Side-chain swaps in a minibinder against a Fusarium AA1-like domain-containing protein

Target sequence: MFVPLLLLNFLLPSTLAAPHLKARDCQVKELPVSLTDAYIDGNNKNNVSFRVYSEDTETRCPPLNQDPQKNTAKPFTSKNVYACTDPSVTFSFNGDDGQLRIWINNDKGSFGGSVTITNPSSEVISTTLKCQDA

Starting binder, 67 residues: NEEEEEQEEEKMQMAKRMMKIFRKVMKHLMRKLANAKGSSSAKSVMQKIIRFTKQFLKRMQKVLNSQ

Here is the predicted structure of the unmutated complex.
């Protein structure tokens, strides 16, 4: 292969720098978030849907085309992490205890937290995600 | 003192950030209510949520004004 990796490497450094800053250099200690439209599938307790709002984004989790409640997508498991429509927002849900874990990875840093949800919920749920800098 | 000033600034910044979020939530809820052709109970729940969110925004604005 004669296309050198060096050419691709120097074209990529600016993109890699942004992701590497997020985990250790949180610009804020925490991100406030709110959730609406939380719903748990009655047939498969791990299938969850909701919307996440932060100061930087509002997004549906999961995207409609990846929602096992709305199409033929694979059912969720509590051991997997799934992306929202905005992929900087990810989640994991355990239907056994209703624990929803949410992560946001953006230019302000890497943030995570959890909230317990019950079905059906039309309420606004608010929490904060903490910087996950170790 | 500096510690009290720092805590007060953090509260002010958090309030501004939360108000920004809740305005997005309000926009979504109002759009859902405007588009709802469902039962009156669904509309009633939506209206209660909107009222709660408006009250929360009022309390946060009072915090910002009191400094």

The site lay across the target's strands and neighbouring loops. The binder's first helix covered target Pro32 and Tyr53 and formed salt bridges with target Lys29, Asp37 and Glu55, while its second helix approached the target loop from Ser122 to Val124. Every structure and binding verdict here came from computation, not experiment.

Each mutant was made from, and compared with, the best design so far, the incumbent. Swapped residues always belong to the binder, and their contact partners to the target.

1. Asparagine went in place of both Met18, which rested on Pro32, and Ile49, which met Ser122. This was predicted to destabilize the complex severely. No reliable pose emerged, perhaps because polar amides replaced hydrophobic packing.

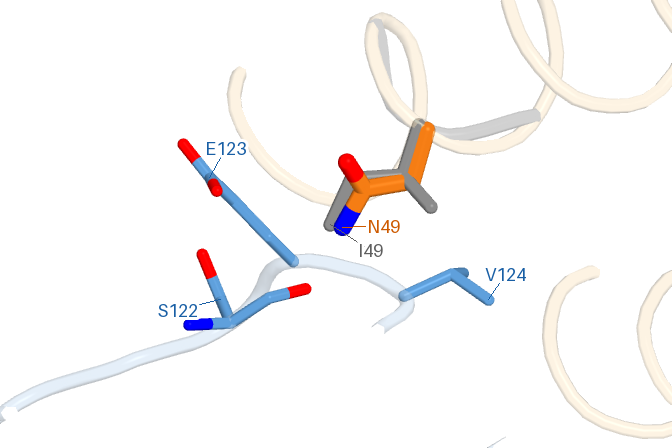
Asparagine (orange) in place of Ile49 (gray), overlaid on the incumbent's pose, with target Ser122, Glu123 and Val124 in blue. These views use one predicted model apiece and draw its polar contacts as dashes; only those that persist from model to model count as bonds in the text.

2. This mutant had tyrosine in place of Phe52 and glutamine in place of Arg59, neither previously in steady contact. The pair was predicted to improve binding greatly and was carried forward. Tyr52 settled against Val124, and Gln59 grazed Ser126. Binder Arg51 gained a salt bridge to Glu123, Lys24 reached Tyr53, and His28 traded target Arg51 for Thr36. Meanwhile, binder Arg17 lost its hydrogen bond to the Glu30 backbone, and Ile21 left Glu55. The second helix probably seated better against the loop, though neither swap was tested alone.

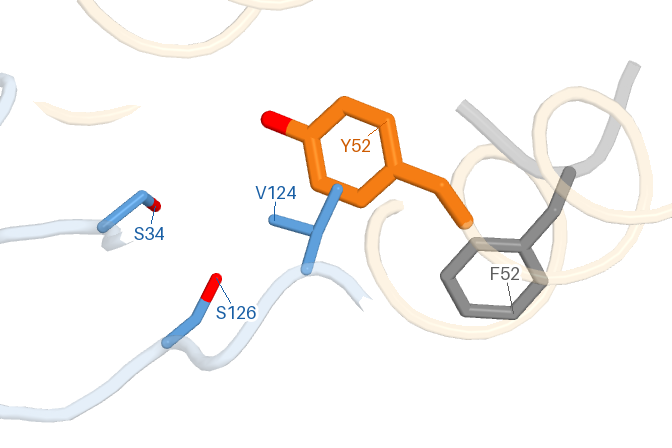
Tyrosine in place of Phe52, with target Ser34, Val124 and Ser126.

3. Leucine went in place of Met18 (on Pro32), arginine in place of both Lys20 (on Glu55) and Lys24 (on Tyr53, and hydrogen-bonded to the Ser54 and Glu55 backbone), and histidine in place of Lys32 (salt-bridged to Asp37). Predicted binding was badly impaired, leaving no dependable pose. Histidine, being mostly neutral, may have been a poor partner for aspartate.

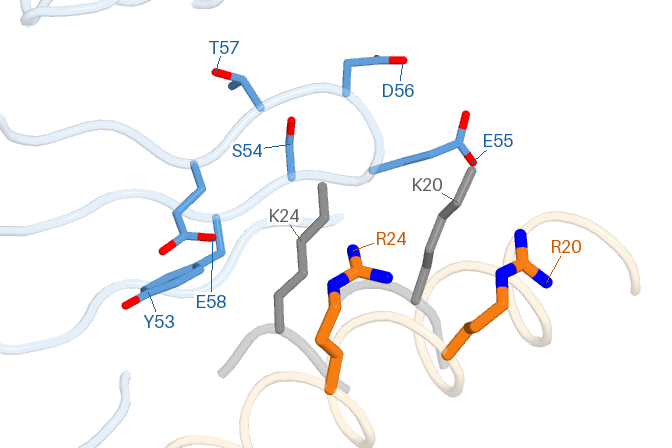
Arginine in place of Lys20 and Lys24, overlaid near target Tyr53 through Glu58.

4. The swaps were asparagine in place of Met18 (on Pro32), tyrosine in place of Lys20 (on Glu55), histidine in place of Lys32 (paired with Asp37) and isoleucine in place of Tyr52 (on Val124). Strong destabilization was predicted. Placement was uncertain, possibly because contacts on both helices were disturbed.

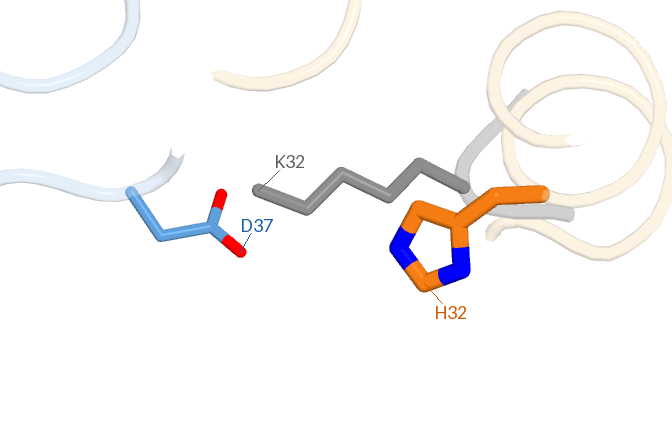
Histidine in place of Lys32, overlaid near target Asp37.

5. Tyrosine went in place of Arg17 (on Pro32, salt-bridged to Glu55), aspartate in place of His28 (on Thr36 and Tyr53, hydrogen-bonded to Asp37), isoleucine in place of Arg51 (paired with Glu123) and lysine in place of Gln55 (grazing Val124 and Ser126). Together they were predicted to impair binding severely. No clear pose remained, and repulsion between Asp28 and target Asp37 was one plausible cause.

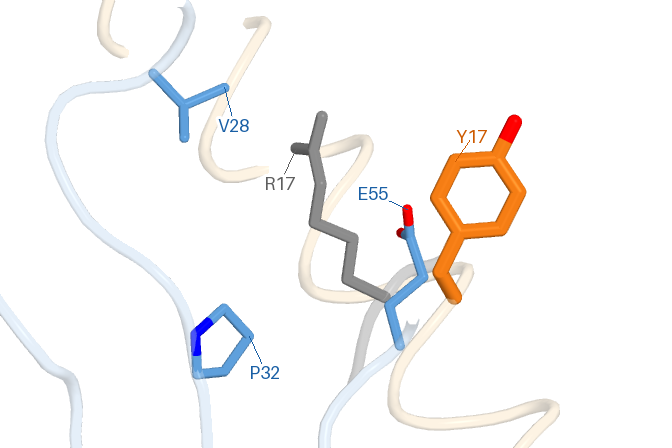
Tyrosine in place of Arg17, overlaid near target Val28, Pro32 and Glu55.

6. This mutant carried leucine in place of Met18 (on Pro32) and threonine in place of Gln55 (skimming Val124 and Ser126). The modelled complex was greatly destabilized and had no trustworthy arrangement. Branched leucine may not have fitted where flexible methionine did.

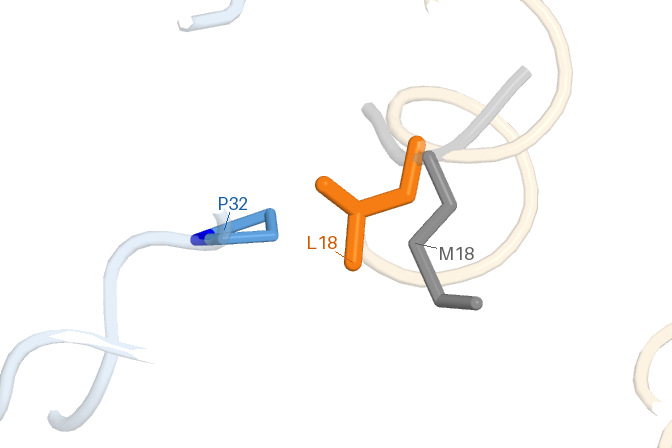
Leucine in place of Met18, overlaid near target Pro32.

7. Methionine went in place of Arg17 (on Pro32 and Glu55) and alanine in place of Lys48 (on Ser122), with lysine in place of Glu9 and glycine in place of Ser40, both lacking steady contacts. The set was predicted to impair binding heavily. Without a reliable pose, the contacts could not explain why.

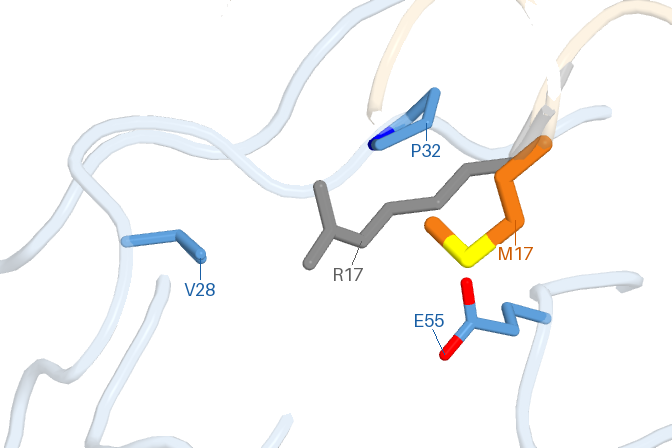
Methionine in place of Arg17, overlaid near target Val28, Pro32 and Glu55.

8. Leucine in place of Met18 (on Pro32) came with isoleucine in place of Lys48 (on Ser122). The prediction was a far less stable complex, with the binder's position unresolved. Suspicion fell on Met18, since every mutant lacking it had fared badly.

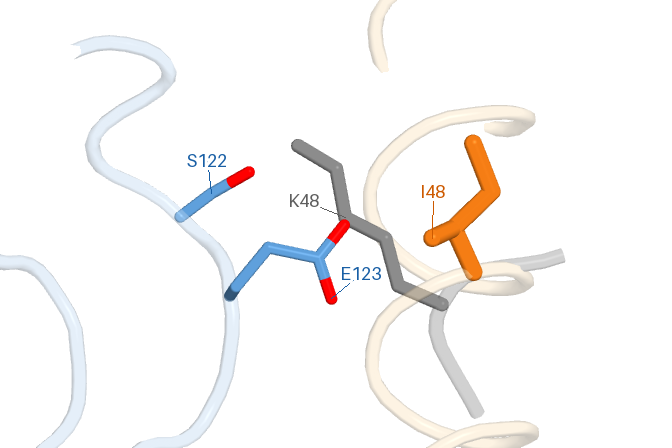
Isoleucine in place of Lys48, overlaid near target Ser122 and Glu123.

9. Tyrosine went in place of both Lys32 (paired with Asp37) and Lys48 (on Ser122). This was predicted to impair binding sharply. No convincing pose appeared, perhaps reflecting the added bulk or the missing charge opposite Asp37.

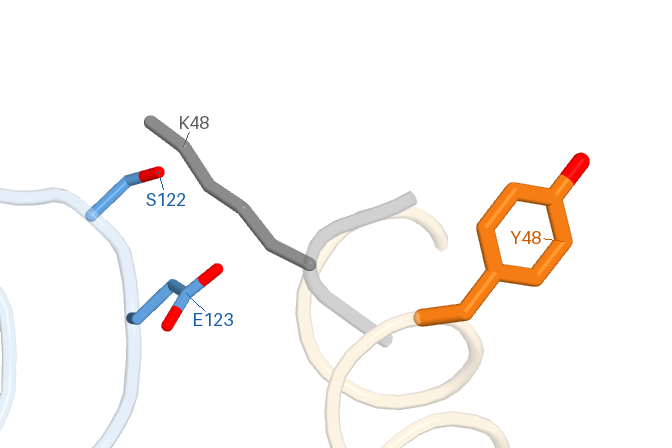
Tyrosine in place of Lys48, with target Ser122 and Glu123.

10. The swaps were glutamate in place of Val25 (on Tyr53 and Val124), glycine in place of Arg51 (paired with Glu123), alanine in place of Tyr52 (on Val124) and methionine in place of Gln55 (grazing Val124 and Ser126). They were predicted to destabilize the complex greatly. Glu25 hydrogen-bonded to Ser34 and lay against Thr36 and Tyr53, Ala52 still met Val124, and binder Lys48 gained a salt bridge to Asp37. The new polar contacts probably could not repay putting a charge in a hydrophobic spot, removing a ring and losing the Glu123 bridge.

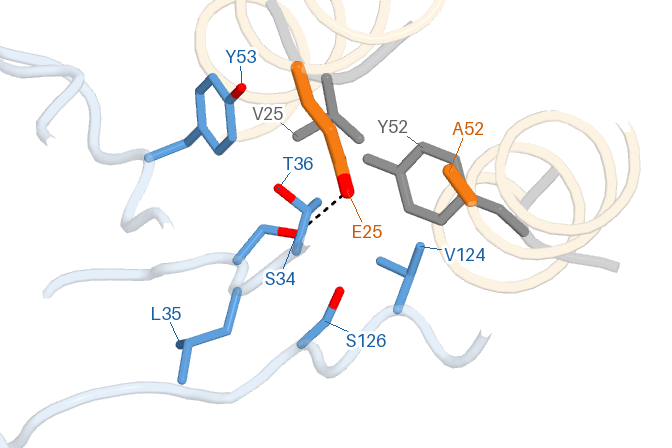
Glutamate in place of Val25 and alanine in place of Tyr52, with target Ser34, Thr36, Tyr53 and Val124.

11. Histidine went in place of Lys32 (paired with Asp37) and phenylalanine in place of Tyr52 (on Val124). Computed binding was severely impaired, and the pose became uncertain. Losing the lysine's charge, the tyrosine's hydroxyl or both could have been responsible.

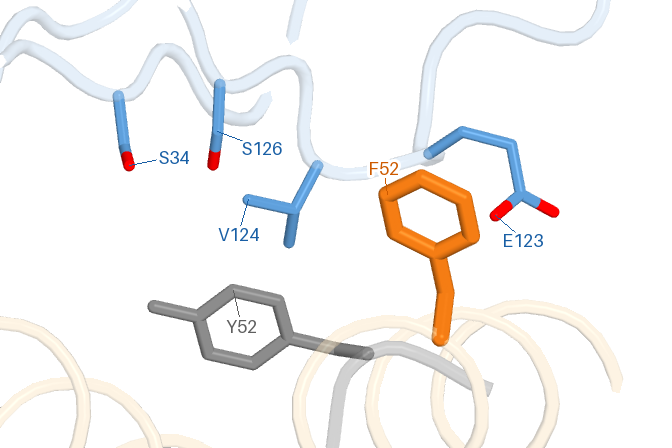
Phenylalanine in place of Tyr52, overlaid near target Ser34, Glu123, Val124 and Ser126.

12. This mutant had arginine in place of both Lys20 (on Glu55) and Tyr52 (on Val124), histidine in place of Ile21 (on Pro32, Tyr53 and Ser54) and glutamine in place of Lys48 (on Ser122). Major destabilization was predicted, without a credible pose. Polar groups at 21 and 52 likely suited their largely nonpolar partners poorly.

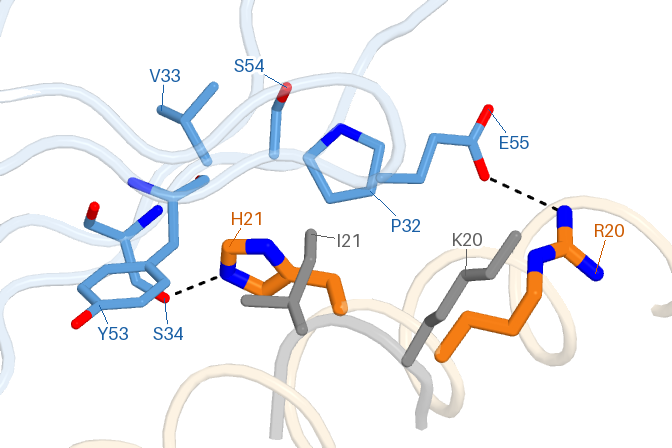
Histidine in place of Ile21 and arginine in place of Lys20, with target Pro32, Tyr53, Ser54 and Glu55.

13. Valine went in place of both Arg17 (on Pro32 and Glu55) and Lys32 (paired with Asp37), phenylalanine in place of Tyr52 (on Val124) and glutamate in place of Gln59 (brushing Ser126). The combination was predicted to impair binding greatly. The binder could not be placed reliably, and positions 32 and 52 were again suspects.

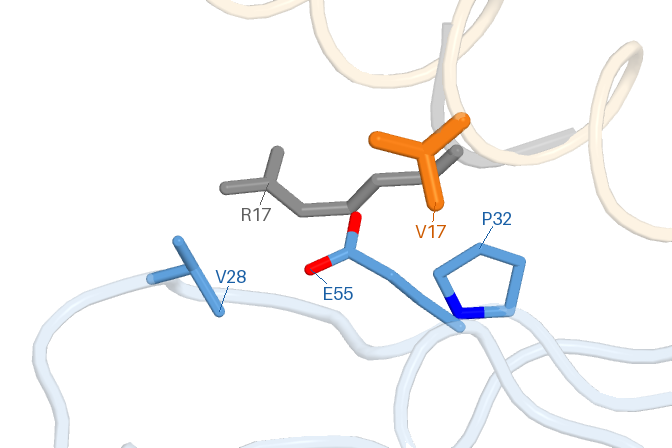
Valine in place of Arg17, overlaid near target Val28, Pro32 and Glu55.

14. Leucine in place of Val25 (on Tyr53 and Val124) accompanied histidine in place of Gln55 (grazing Val124 and Ser126). The complex was predicted to be strongly destabilized. No firm pose emerged, possibly because position 25 had little room for a longer side chain.

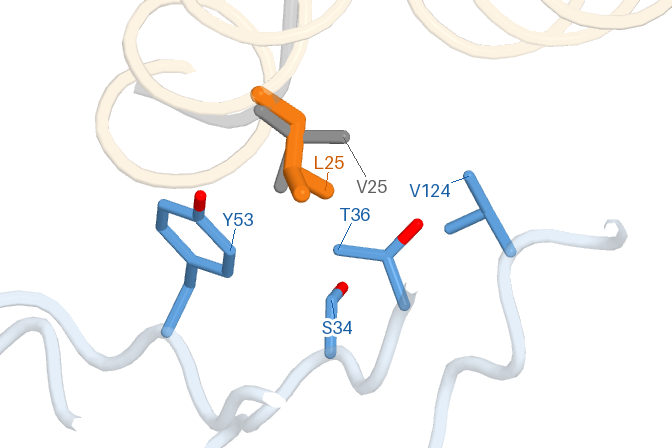
Leucine in place of Val25, with target Ser34, Thr36, Tyr53 and Val124.

15. The swaps were histidine in place of Arg17 (on Pro32 and Glu55), asparagine in place of Lys24 (on Tyr53 and the Ser54 and Glu55 backbone), tryptophan in place of His28 (on Thr36, Asp37 and Tyr53) and tyrosine in place of Arg51 (paired with Glu123). They were predicted to impair binding drastically. The pose was doubtful, plausibly because hydrogen bonds and salt bridges were disrupted together.

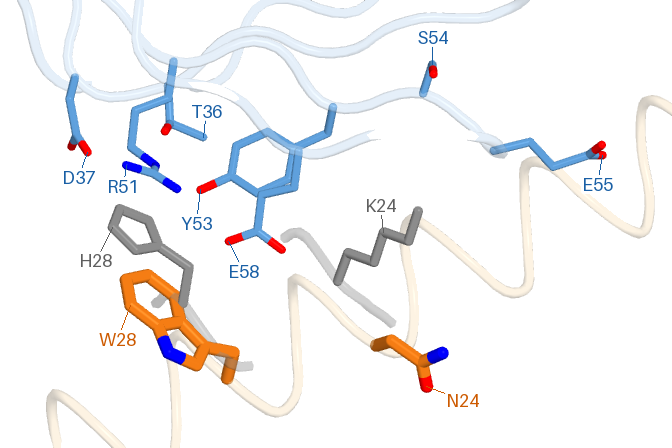
Asparagine in place of Lys24 and tryptophan in place of His28, overlaid near target Thr36, Asp37, Tyr53, Ser54 and Glu55.

16. Methionine went in place of Arg17 (on Pro32 and Glu55), valine in place of Ile21 (on Pro32, Tyr53 and Ser54), arginine in place of Met46 (no steady contact) and isoleucine in place of Lys48 (on Ser122). This mutant was predicted to stabilize the complex and became the incumbent. Met17 gave up the salt bridge but lay against Val28, Pro32 and Glu55. Val21 kept Tyr53 and Ser54, Ile48 kept Ser122, Arg46 found no steady partner, and binder Lys24 lost Tyr53. Broader hydrophobic contact at 17 may have helped, though no swap was isolated. Met17 and Ile48 had appeared in mutants 7 and 8 respectively, so those losses probably involved their companion swaps.

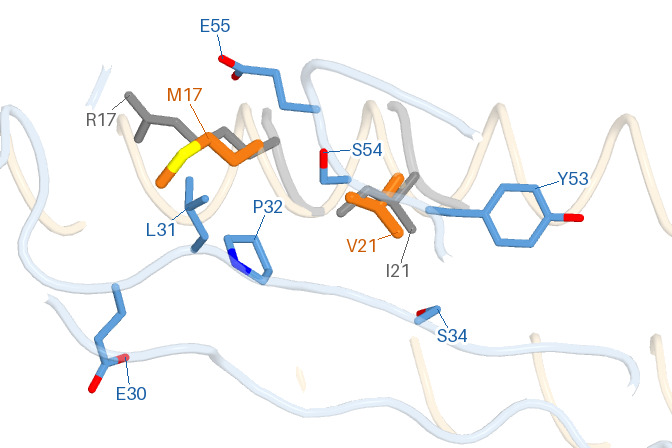
Valine in place of Ile21 and methionine in place of Arg17, with target Pro32, Tyr53, Ser54 and Glu55.

17. Lysine went in place of Ile48 (on Ser122) and asparagine in place of Gln55 (grazing Val124), with arginine in place of Gln59 and serine in place of Gln61, neither then in steady contact. Predicted binding was essentially unchanged, so the incumbent stayed. Lys48 hydrogen-bonded to the Ser122 backbone and Arg59 to Ser126, but such bonds may have offered little over bonds to water.

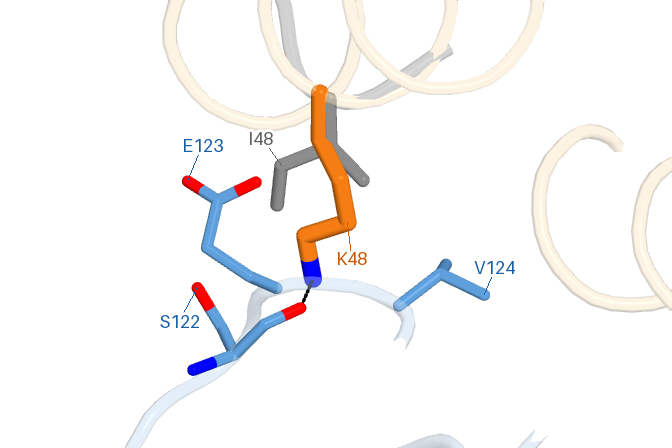
Lysine in place of Ile48, with target Ser122, Glu123 and Val124.

18. Glutamate went in place of both Arg31 and Ser41 and glycine in place of Ser40, all without steady contacts, plus threonine in place of Gln55 (grazing Val124). The complex was predicted to be about as stable as before, and the incumbent was kept. None of the new residues steadily engaged the target. Tolerance of Thr55 here pointed toward Leu18 as the trouble in mutant 6, although the backgrounds differed.

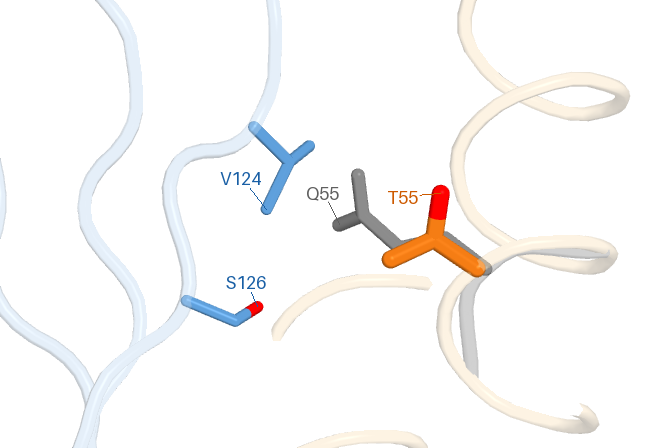
Threonine in place of Gln55, with target Val124 and Ser126.

The best design overall was mutant 16, carrying Met17, Val21, Arg46, Ile48, Tyr52 and Gln59. Its interface was confidently modelled, and it was predicted to bind far better than the start.

Final sequence: NEEEEEQEEEKMQMAKMMMKVFRKVMKHLMRKLANAKGSSSAKSVRQIIIRYTKQFLKQMQKVLNSQ

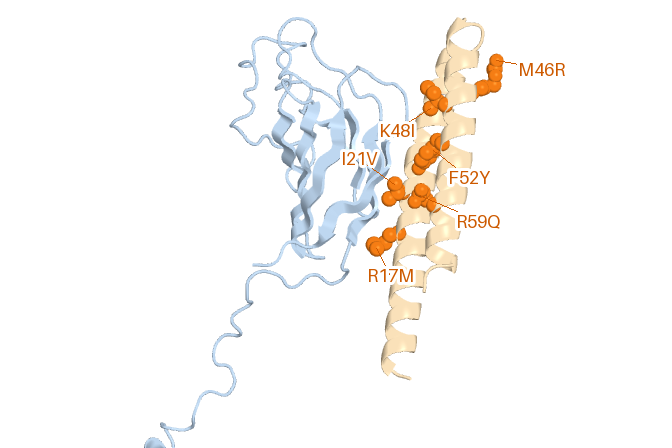
The final complex, with the target pale blue, the binder pale orange and side chains changed from the start as orange spheres.

The predictions favored a hydrophobic strip on the binder: methionines at 14, 17 and 18 around target Pro32, valine or isoleucine at 21 against Tyr53, valine at 25 between Tyr53 and Val124, and tyrosine at 52 on Val124. Around it they favored complementary polar groups, with binder Glu10 facing Lys29, Lys20 facing Glu55, Lys24 reaching the Ser54 and Glu55 backbone, His28 and Lys32 meeting Asp37, and Arg51 meeting Glu123. Position 48 accepted lysine or isoleucine, and extra hydrogen bonds near it brought no evident gain.

The predictions disfavored mutants that replaced Met18 or Tyr52, enlarged or charged Val25, or altered the binder's partners for target Asp37 and Glu123. Because the swaps always came in groups, each of those warnings remains an inference.